# Minibinder mutations against a putative pre-16S rRNA nuclease

The target is a putative pre-16S rRNA nuclease from Bacteroidota, possibly one domain of the full protein. Its binding site spans several helices, neighbouring strands and a loop. The binder has 63 residues and meets this site with two helices.

Target sequence: MAKIIGIDYGTRRCGIAETDDLQIIASALTTVPTNEIFKFLDDYCAKNSVEAAVIGLPVRMSGELNEVEEDILKFIKKFSNKHPKIRIERINEAFTSKLAMQTMIQSGANKKKRREKGNLDKISATLILQQYLENQRNILRNERR

Starting binder: SDEEFEALVEFLEFIQRSAARVERGKKAGISPEYLKKQVDFLSDMMELWMSLMGDYLEREAAQ

This is the structural model for those sequences.
């Protein structure tokens, strides 16, 4: 069975999550620098069967298109050209409190601040993927009625 | 602040949902090795949550 991946695309870093082969568990996979995202994804897709990539919508600021979304659209266009059989999905507002969490980690006494910041990117990607899986489950239940 | 508390609640809810999906995975026959990796990650996330919640409560008590 093919995997689904989740991506929290950022200006500097991307959080990556993946499902298991049965598409039940969304697992944090890694955080990569944004300029290395295609290298990572090309290698991943060479080693794994991927059905879909779920990409979060960035947090909106005053309802305007933010610069990260422009970069995301460019990423999607290039990714789709390289991997035309992989379906692209978008998920809205998966981790609304990410900024507050980043601030609390930065301000705390935690000695592993860099590691915990990287974990937040992976958590955000996992939340994106979990929300997609839950949406798909709800759609299937409604269609059976 | 109220925003910080709400963020901690959202983070805990994420941990809870992830644990529920581990249970569903076990019932569906996902390997113990895969399940263990996910549980180890959740343990790290719970440790982070406890640390952040502790820091938050100390700041609130100081006010």
């Amino acid at each position: 069975m093919a995997k689904i991946i989740g991506i929290d695309y950022g200006t500097r870093r991307c959080g990556i999550a993946e499902t298991d082969d049965l598409q039940i568990i969304a697992s944090a996979l890694t955080t990569v620098p944004t300029n290395e995202i295609f290298k990572f994804l090309d290698d991943y897709c060479a080693k794994n069967s991927v059905e879909a990539a779920v990409i979060g919508l960035p947090v909106r600021m005053s309802g305007e298109l933010n610069e990260v979304e422009e970069d995301i659209l460019k990423f999607i266009k290039k990714f789709s050209n390289k991997h035309p059989k992989i379906r692209i999905e978008r998920i809205n507002e998966a981790f609304t409190s990410k900024l507050a969490m980043q601030t609390m980690i930065q301000s705390g006494a935690n000695k592993k601040k860099r590691r915990e910041k990287g974990n937040l990117d992976k958590i955000s990607a996992t939340l994106i993927l979990q929300q997609y899986l839950e949406n798909q489950r709800n759609i299937l239940r409604n269609e059976r009625r | 602040s109220d925003e910080e508390f709400e963020a901690l609640v959202e983070f805990l809810e994420f941990i809870q949902r992830s644990a529920a999906r581990v249970e569903r995975g076990k019932k569906a026959g996902i390997s113990p090795e895969y399940l263990k990796k996910q549980v180890d990650f959740l343990s790290d996330m719970m440790e982070l949550w406890m640390s952040l919640m502790g820091d938050y409560l100390e700041r609130e008590a100081a006010q």

All structures and effects on binding are computed, not measured. Each mutant is made from, and compared with, the best design so far. Mutation positions refer to the binder.

## The middle and end of helix 1

The first mutant changes F to K at position 14, where the ring rests on target I123, T126, L127 and Q130. The mutation is predicted to be tolerated, with no gain, and is not kept. Lysine retains only L127. A new salt bridge from binder D55 to target K113 may offset the lost packing.

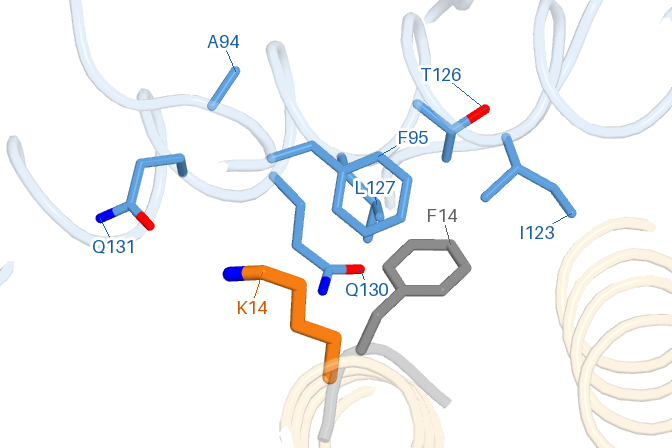
F to K at position 14 near target I123, T126, L127 and Q130, with the old side chain gray, the new one orange and target residues blue. Each close-up shows one of several predicted models, with close polar atoms joined by dashes; only those that persist from model to model count as bonds in the text.

A to S at position 28 alters a residue that only grazes target L22 and I24. The predicted effect is neutral, and alanine stays. Serine sits just as loosely, suggesting that this position adds little to the interface.

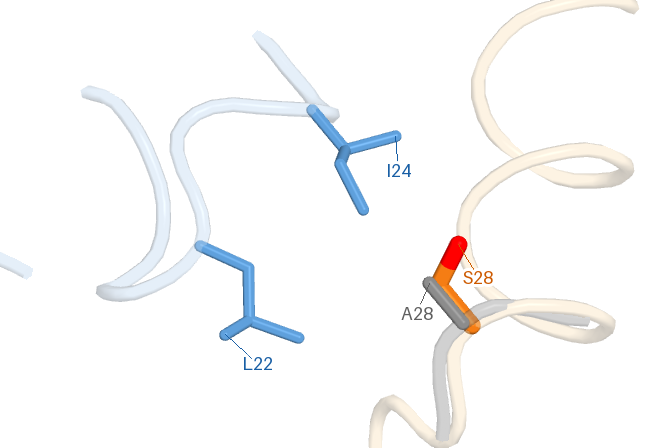
A to S at position 28 beside target L22 and I24.

## Contacts along both helices

One mutant combines E to D at position 4 with L to K at position 48, whose original side chains lie against target M104 and E116, respectively. The pair is predicted to be damaging and is dropped. Aspartate still touches M104, while lysine meets target I105 instead of pairing with E116. Binder F11 and L52 also lose hydrophobic contacts, but neither mutation can be blamed individually.

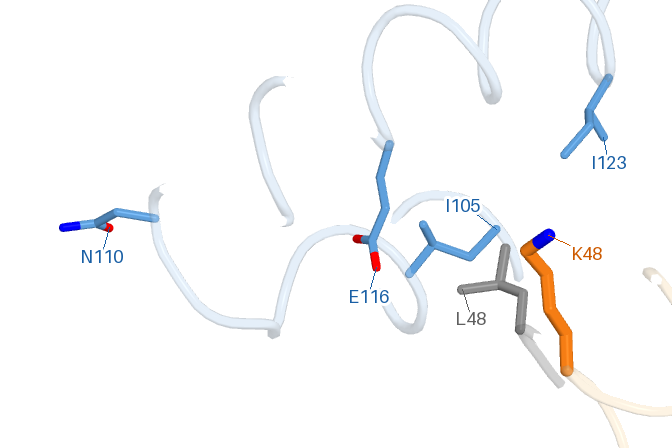
L to K at position 48 with target I105, N110, E116 and I123.

L to K at position 48 is next paired with E to Y at position 10. The leucine touches target E116, and the glutamate contacts target F95 and hydrogen bonds to T96 and S97. This combination is predicted to be tolerated but is not adopted. Tyrosine trades the hydrogen bonds for packing on target S97, K98 and M101, which may compensate for a lysine that has no steady partner.

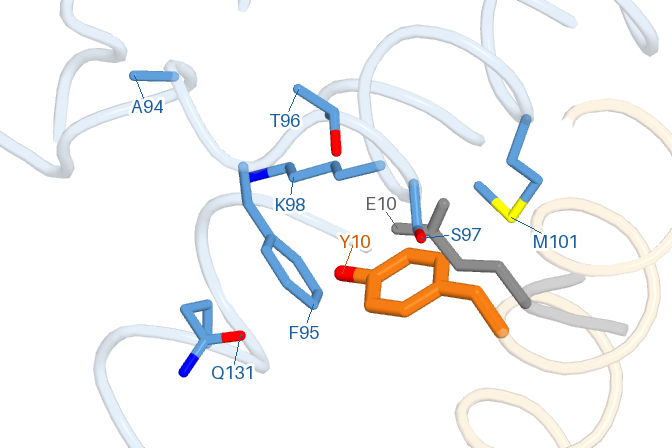
E to Y at position 10 with target F95, T96, S97, K98 and M101.

R to W at position 21 replaces an arginine that hydrogen bonds to the target I24 backbone, touches L133 and forms a salt bridge with E134. Predicted binding is essentially unchanged, so arginine remains. Tryptophan spreads over target I24, Q130, E134 and R137 and hydrogen bonds to E134, while binder R17 takes over the salt bridge. These gains plausibly balance the losses.

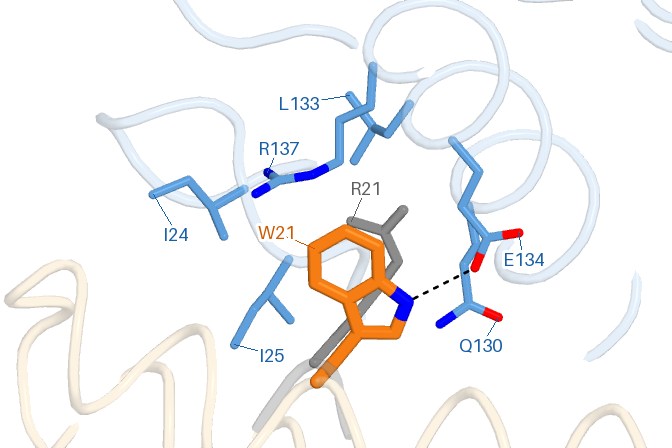
R to W at position 21 with target I24, Q130, L133, E134 and R137.

In helix 2, Q to N at position 38 accompanies F to L at position 41. The glutamine touches target I25 and hydrogen bonds to S27, and the phenylalanine lies on target A28. Both together are predicted to be tolerated, and neither is kept. Asparagine bonds to the target A26 backbone and leucine contacts target S27, A28 and T126, apparently an even exchange.

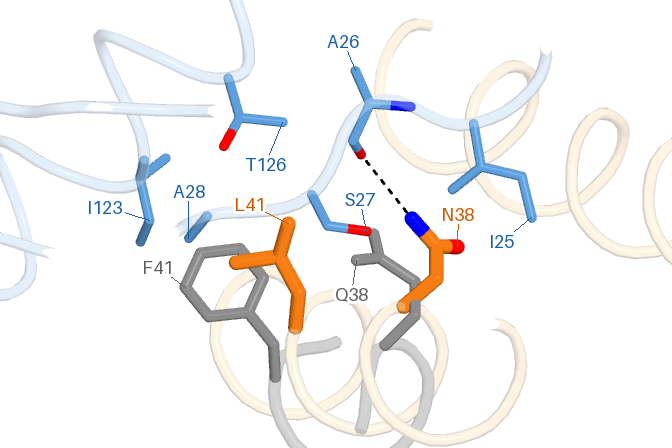
Q to N at position 38 and F to L at position 41 with target I25, A26, S27, A28 and T126.

D to Q at position 55 changes a residue without a steady target partner. The prediction is neutral, leaving aspartate in place. Glutamine hydrogen bonds to the target M104 backbone, but a bond at this peripheral site may be worth little.

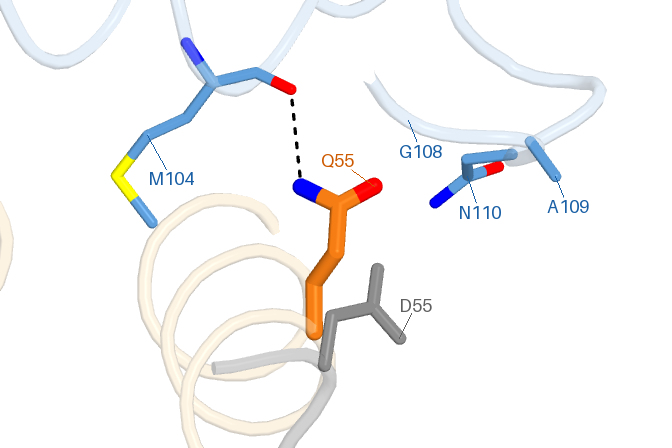
D to Q at position 55 with target M104, G108, A109 and N110.

F to I at position 11 comes with K to P at position 37. The phenylalanine sits against target M101 and I123, whereas the lysine has no lasting contact. This mutant is predicted to be tolerated and is set aside. Isoleucine keeps M101 but loses I123, and proline touches nothing steadily. The contacts do not explain why lost packing and a helix-breaking residue cost so little.

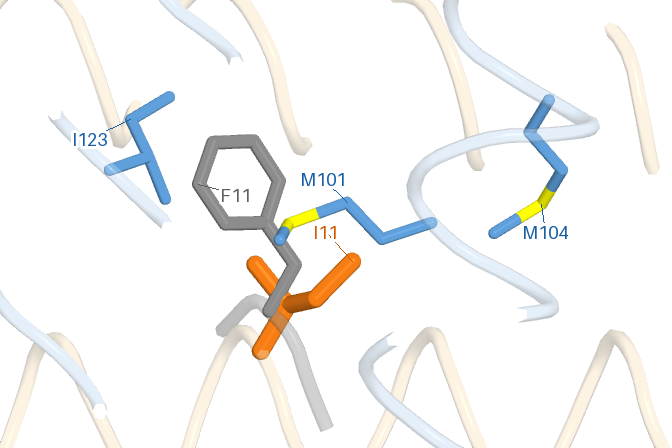
F to I at position 11 with target M101, M104 and I123.

## Around target I25

Y to F at position 34 removes the hydroxyl from a residue that packs against target D20 and I25 and hydrogen bonds to S27 and the D20 backbone. The mutation is predicted to be advantageous and is carried forward. Phenylalanine contacts target T19, D20, I25 and S27, and binder K37 gains a salt bridge to target E18. The ring probably settles better without a polar group to accommodate.

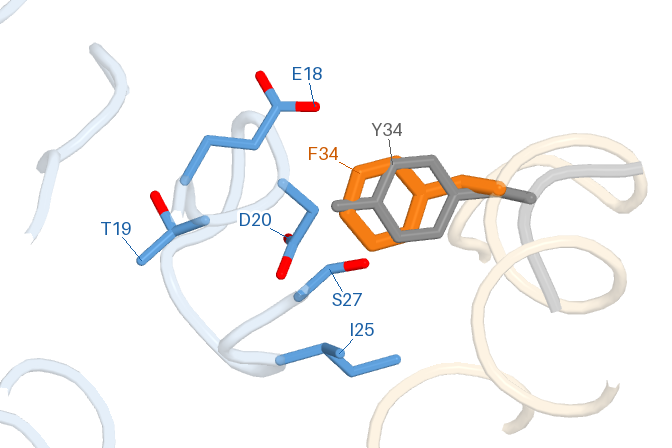
Y to F at position 34 with target E18, T19, D20, I25 and S27.

R to K at position 21 alters an arginine that now touches target Q130 and bonds to the I24 backbone. This is predicted to be damaging, and arginine is retained. Lysine pairs with target E134 but loses both earlier contacts and approaches the like-charged R137. Since tryptophan is tolerated in the earlier background, a broad, flat side chain may matter more here than charge.

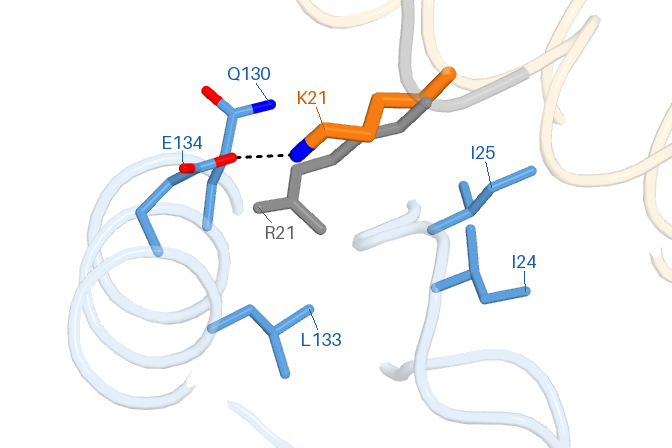
R to K at position 21 with target I24, I25, Q130, L133 and E134.

L to K at position 35 replaces a residue that just brushes target I25. The change is predicted to be tolerated and is not taken further. Lysine makes no steady contact, and there was probably little to lose.

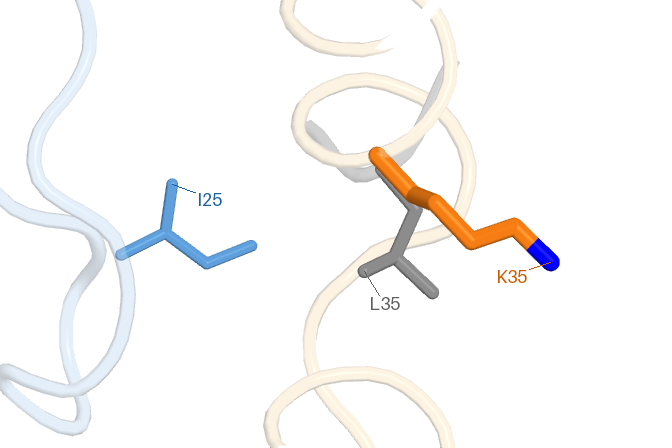
L to K at position 35 beside target I25.

V to L at position 22 is combined with F to R at position 34. The valine grazes target I25, while the ring covers T19, D20, I25 and S27. A damaging effect is predicted, and the mutant is discarded. Leucine stays marginal, and arginine touches D20 and bonds to S27 but gives up T19 and I25. Losing the ring is the likelier cause, although this mutant does not isolate it.

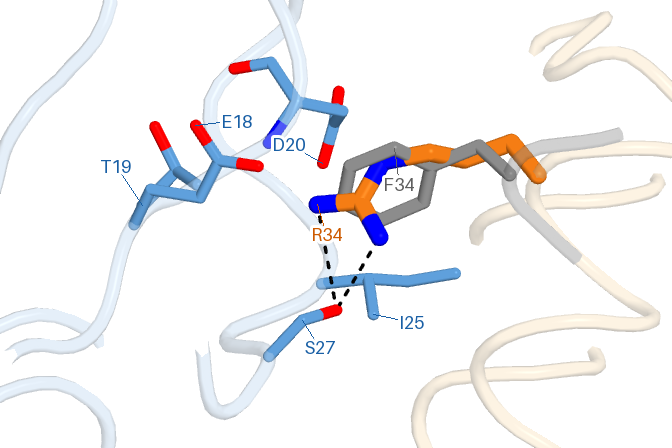
F to R at position 34 with target E18, T19, D20, I25 and S27.

## The helix ends

R to V at position 59, late in helix 2, changes a residue in faint contact with target M104. No real difference is predicted, so arginine stays. Valine has no steady partner, consistent with a position outside the main interface.

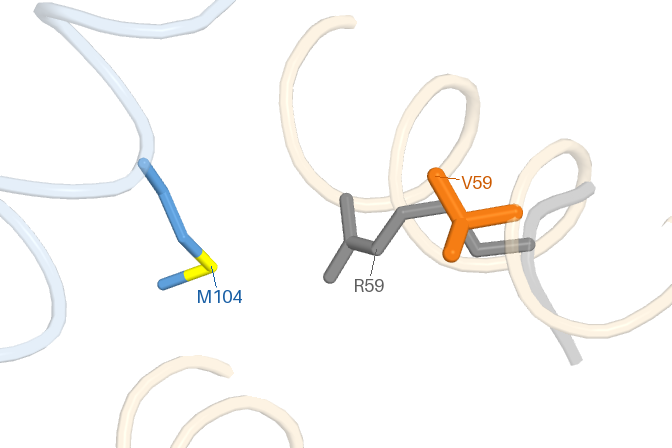
R to V at position 59 beside target M104.

A to E at position 28 revisits the alanine skimming target L22 and I24. The mutation is predicted to be tolerated but is not retained. Glutamate leans on I24, and its charge can probably remain in solvent.

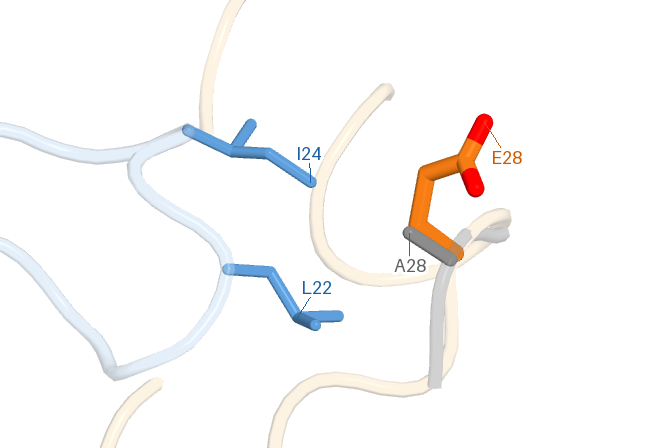
A to E at position 28 beside target L22 and I24.

The same lightly engaged alanine is then changed from A to P at position 28. Proline is predicted to be damaging and is rejected. It has no steady target contact, and binder R21 loses its packing on target Q130. Because serine and glutamate are tolerated, the likely cause is backbone distortion at the end of helix 1.

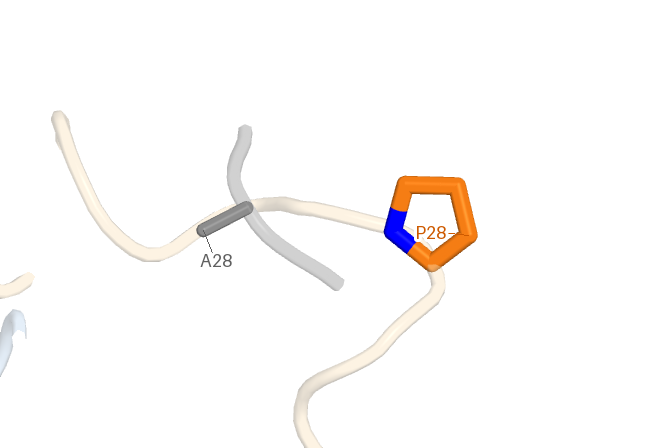
A to P at position 28, with the old binder laid onto the new pose and no target residue close enough to be drawn.

## The target's strand edge and nearby helices

F to N at position 41 replaces a ring now lying against target A28 and I123. The mutation is predicted to be advantageous and joins the best design so far. Asparagine hydrogen bonds to target S27 and the A28 backbone, and binder S51 gains bonds to target K112 and E116. An amide probably satisfies this polar strand edge in a way that phenylalanine and leucine cannot.

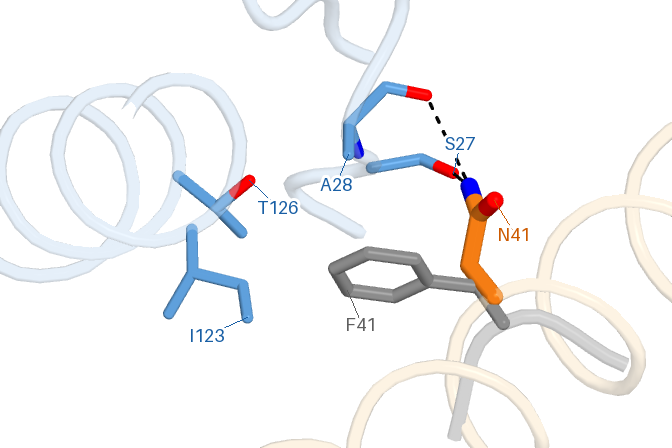
F to N at position 41 with target S27, A28, I123 and T126.

A to G at position 7 is made together with S to Q at position 18. The alanine touches target S97, and the serine hardly reaches target A26 and Q130. The pair is predicted to be advantageous, and both are kept. The glycine backbone hydrogen bonds to S97, while glutamine bonds to the A26 backbone and to Q130. Closer approach and longer reach could each help, but their contributions cannot be separated.

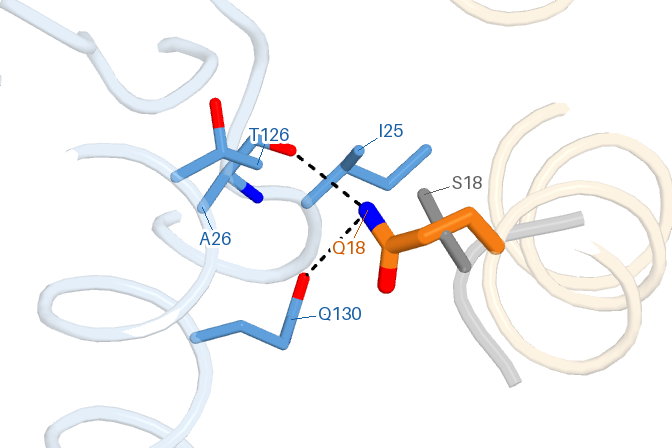
S to Q at position 18 with target I25, A26, T126 and Q130.

E to R at position 4 reverses the charge of a side chain resting on target M104. An advantageous effect is predicted, and arginine is adopted. It still packs on M104, while binder D55 switches its salt bridge from target K112 to K113 and binder E10 trades its hydrogen bond to target T96 for packing. These contacts do not clearly explain the gain.

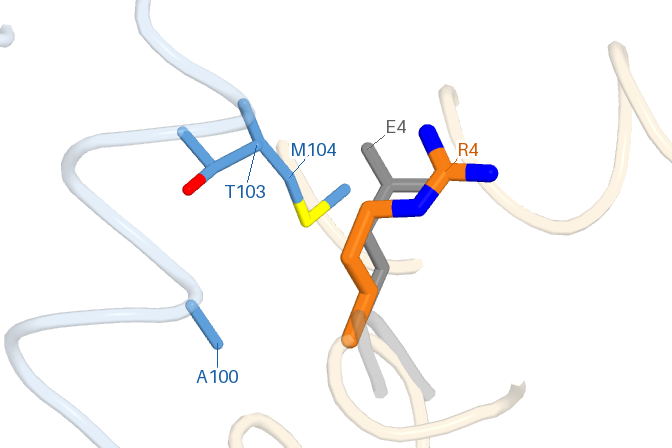
E to R at position 4 with target A100, T103 and M104.

## The assembled interface

The best design overall carries R4, G7, Q18, F34 and N41. It is predicted to bind far better than the starting binder, and its interface is modelled with confidence.

Final binder: SDERFEGLVEFLEFIQRQAARVERGKKAGISPEFLKKQVDNLSDMMELWMSLMGDYLEREAAQ

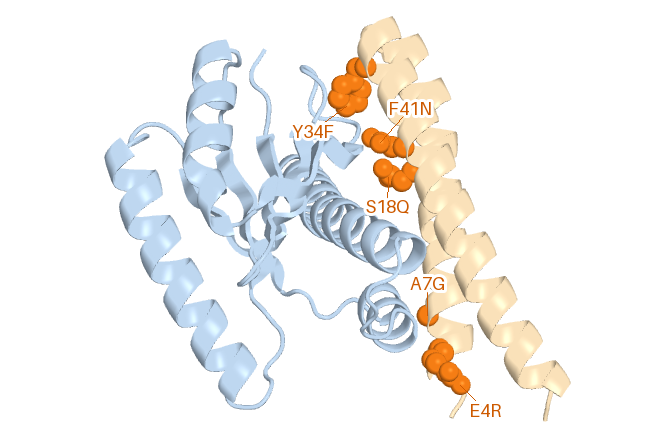
The final complex, with the target pale blue, the binder pale orange and side chains that differ from the start as orange spheres.

## What the predictions favor

The predictions favor polar side chains along the target's strand edge, with hydrophobic packing on either side. Binder amides at positions 18, 38 and 41 hydrogen bond to target A26, S27, A28 and Q130. Phenylalanine at binder position 34, alongside I30, covers the region around target D20 and I25. Binder L8, F11, F14, M45 and L52 cover the helical surface formed by target M101, M104, I105, I123 and L127, although F11 and F14 each tolerate a replacement.

Binder position 21 suits a broad side chain, arginine or tryptophan, near target Q130 and E134. Arginine is preferred to glutamate at position 4, and glycine at position 7 is favored in combination with Q18. At the rim, binder E47, S51 and D55 meet target K112, K113, R115 and E116, while binder positions 35 and 59 appear permissive.

The predictions argue against lysine at position 21 and proline at position 28. They also disfavor binder D4 with K48, and L22 with R34, each tested as a pair.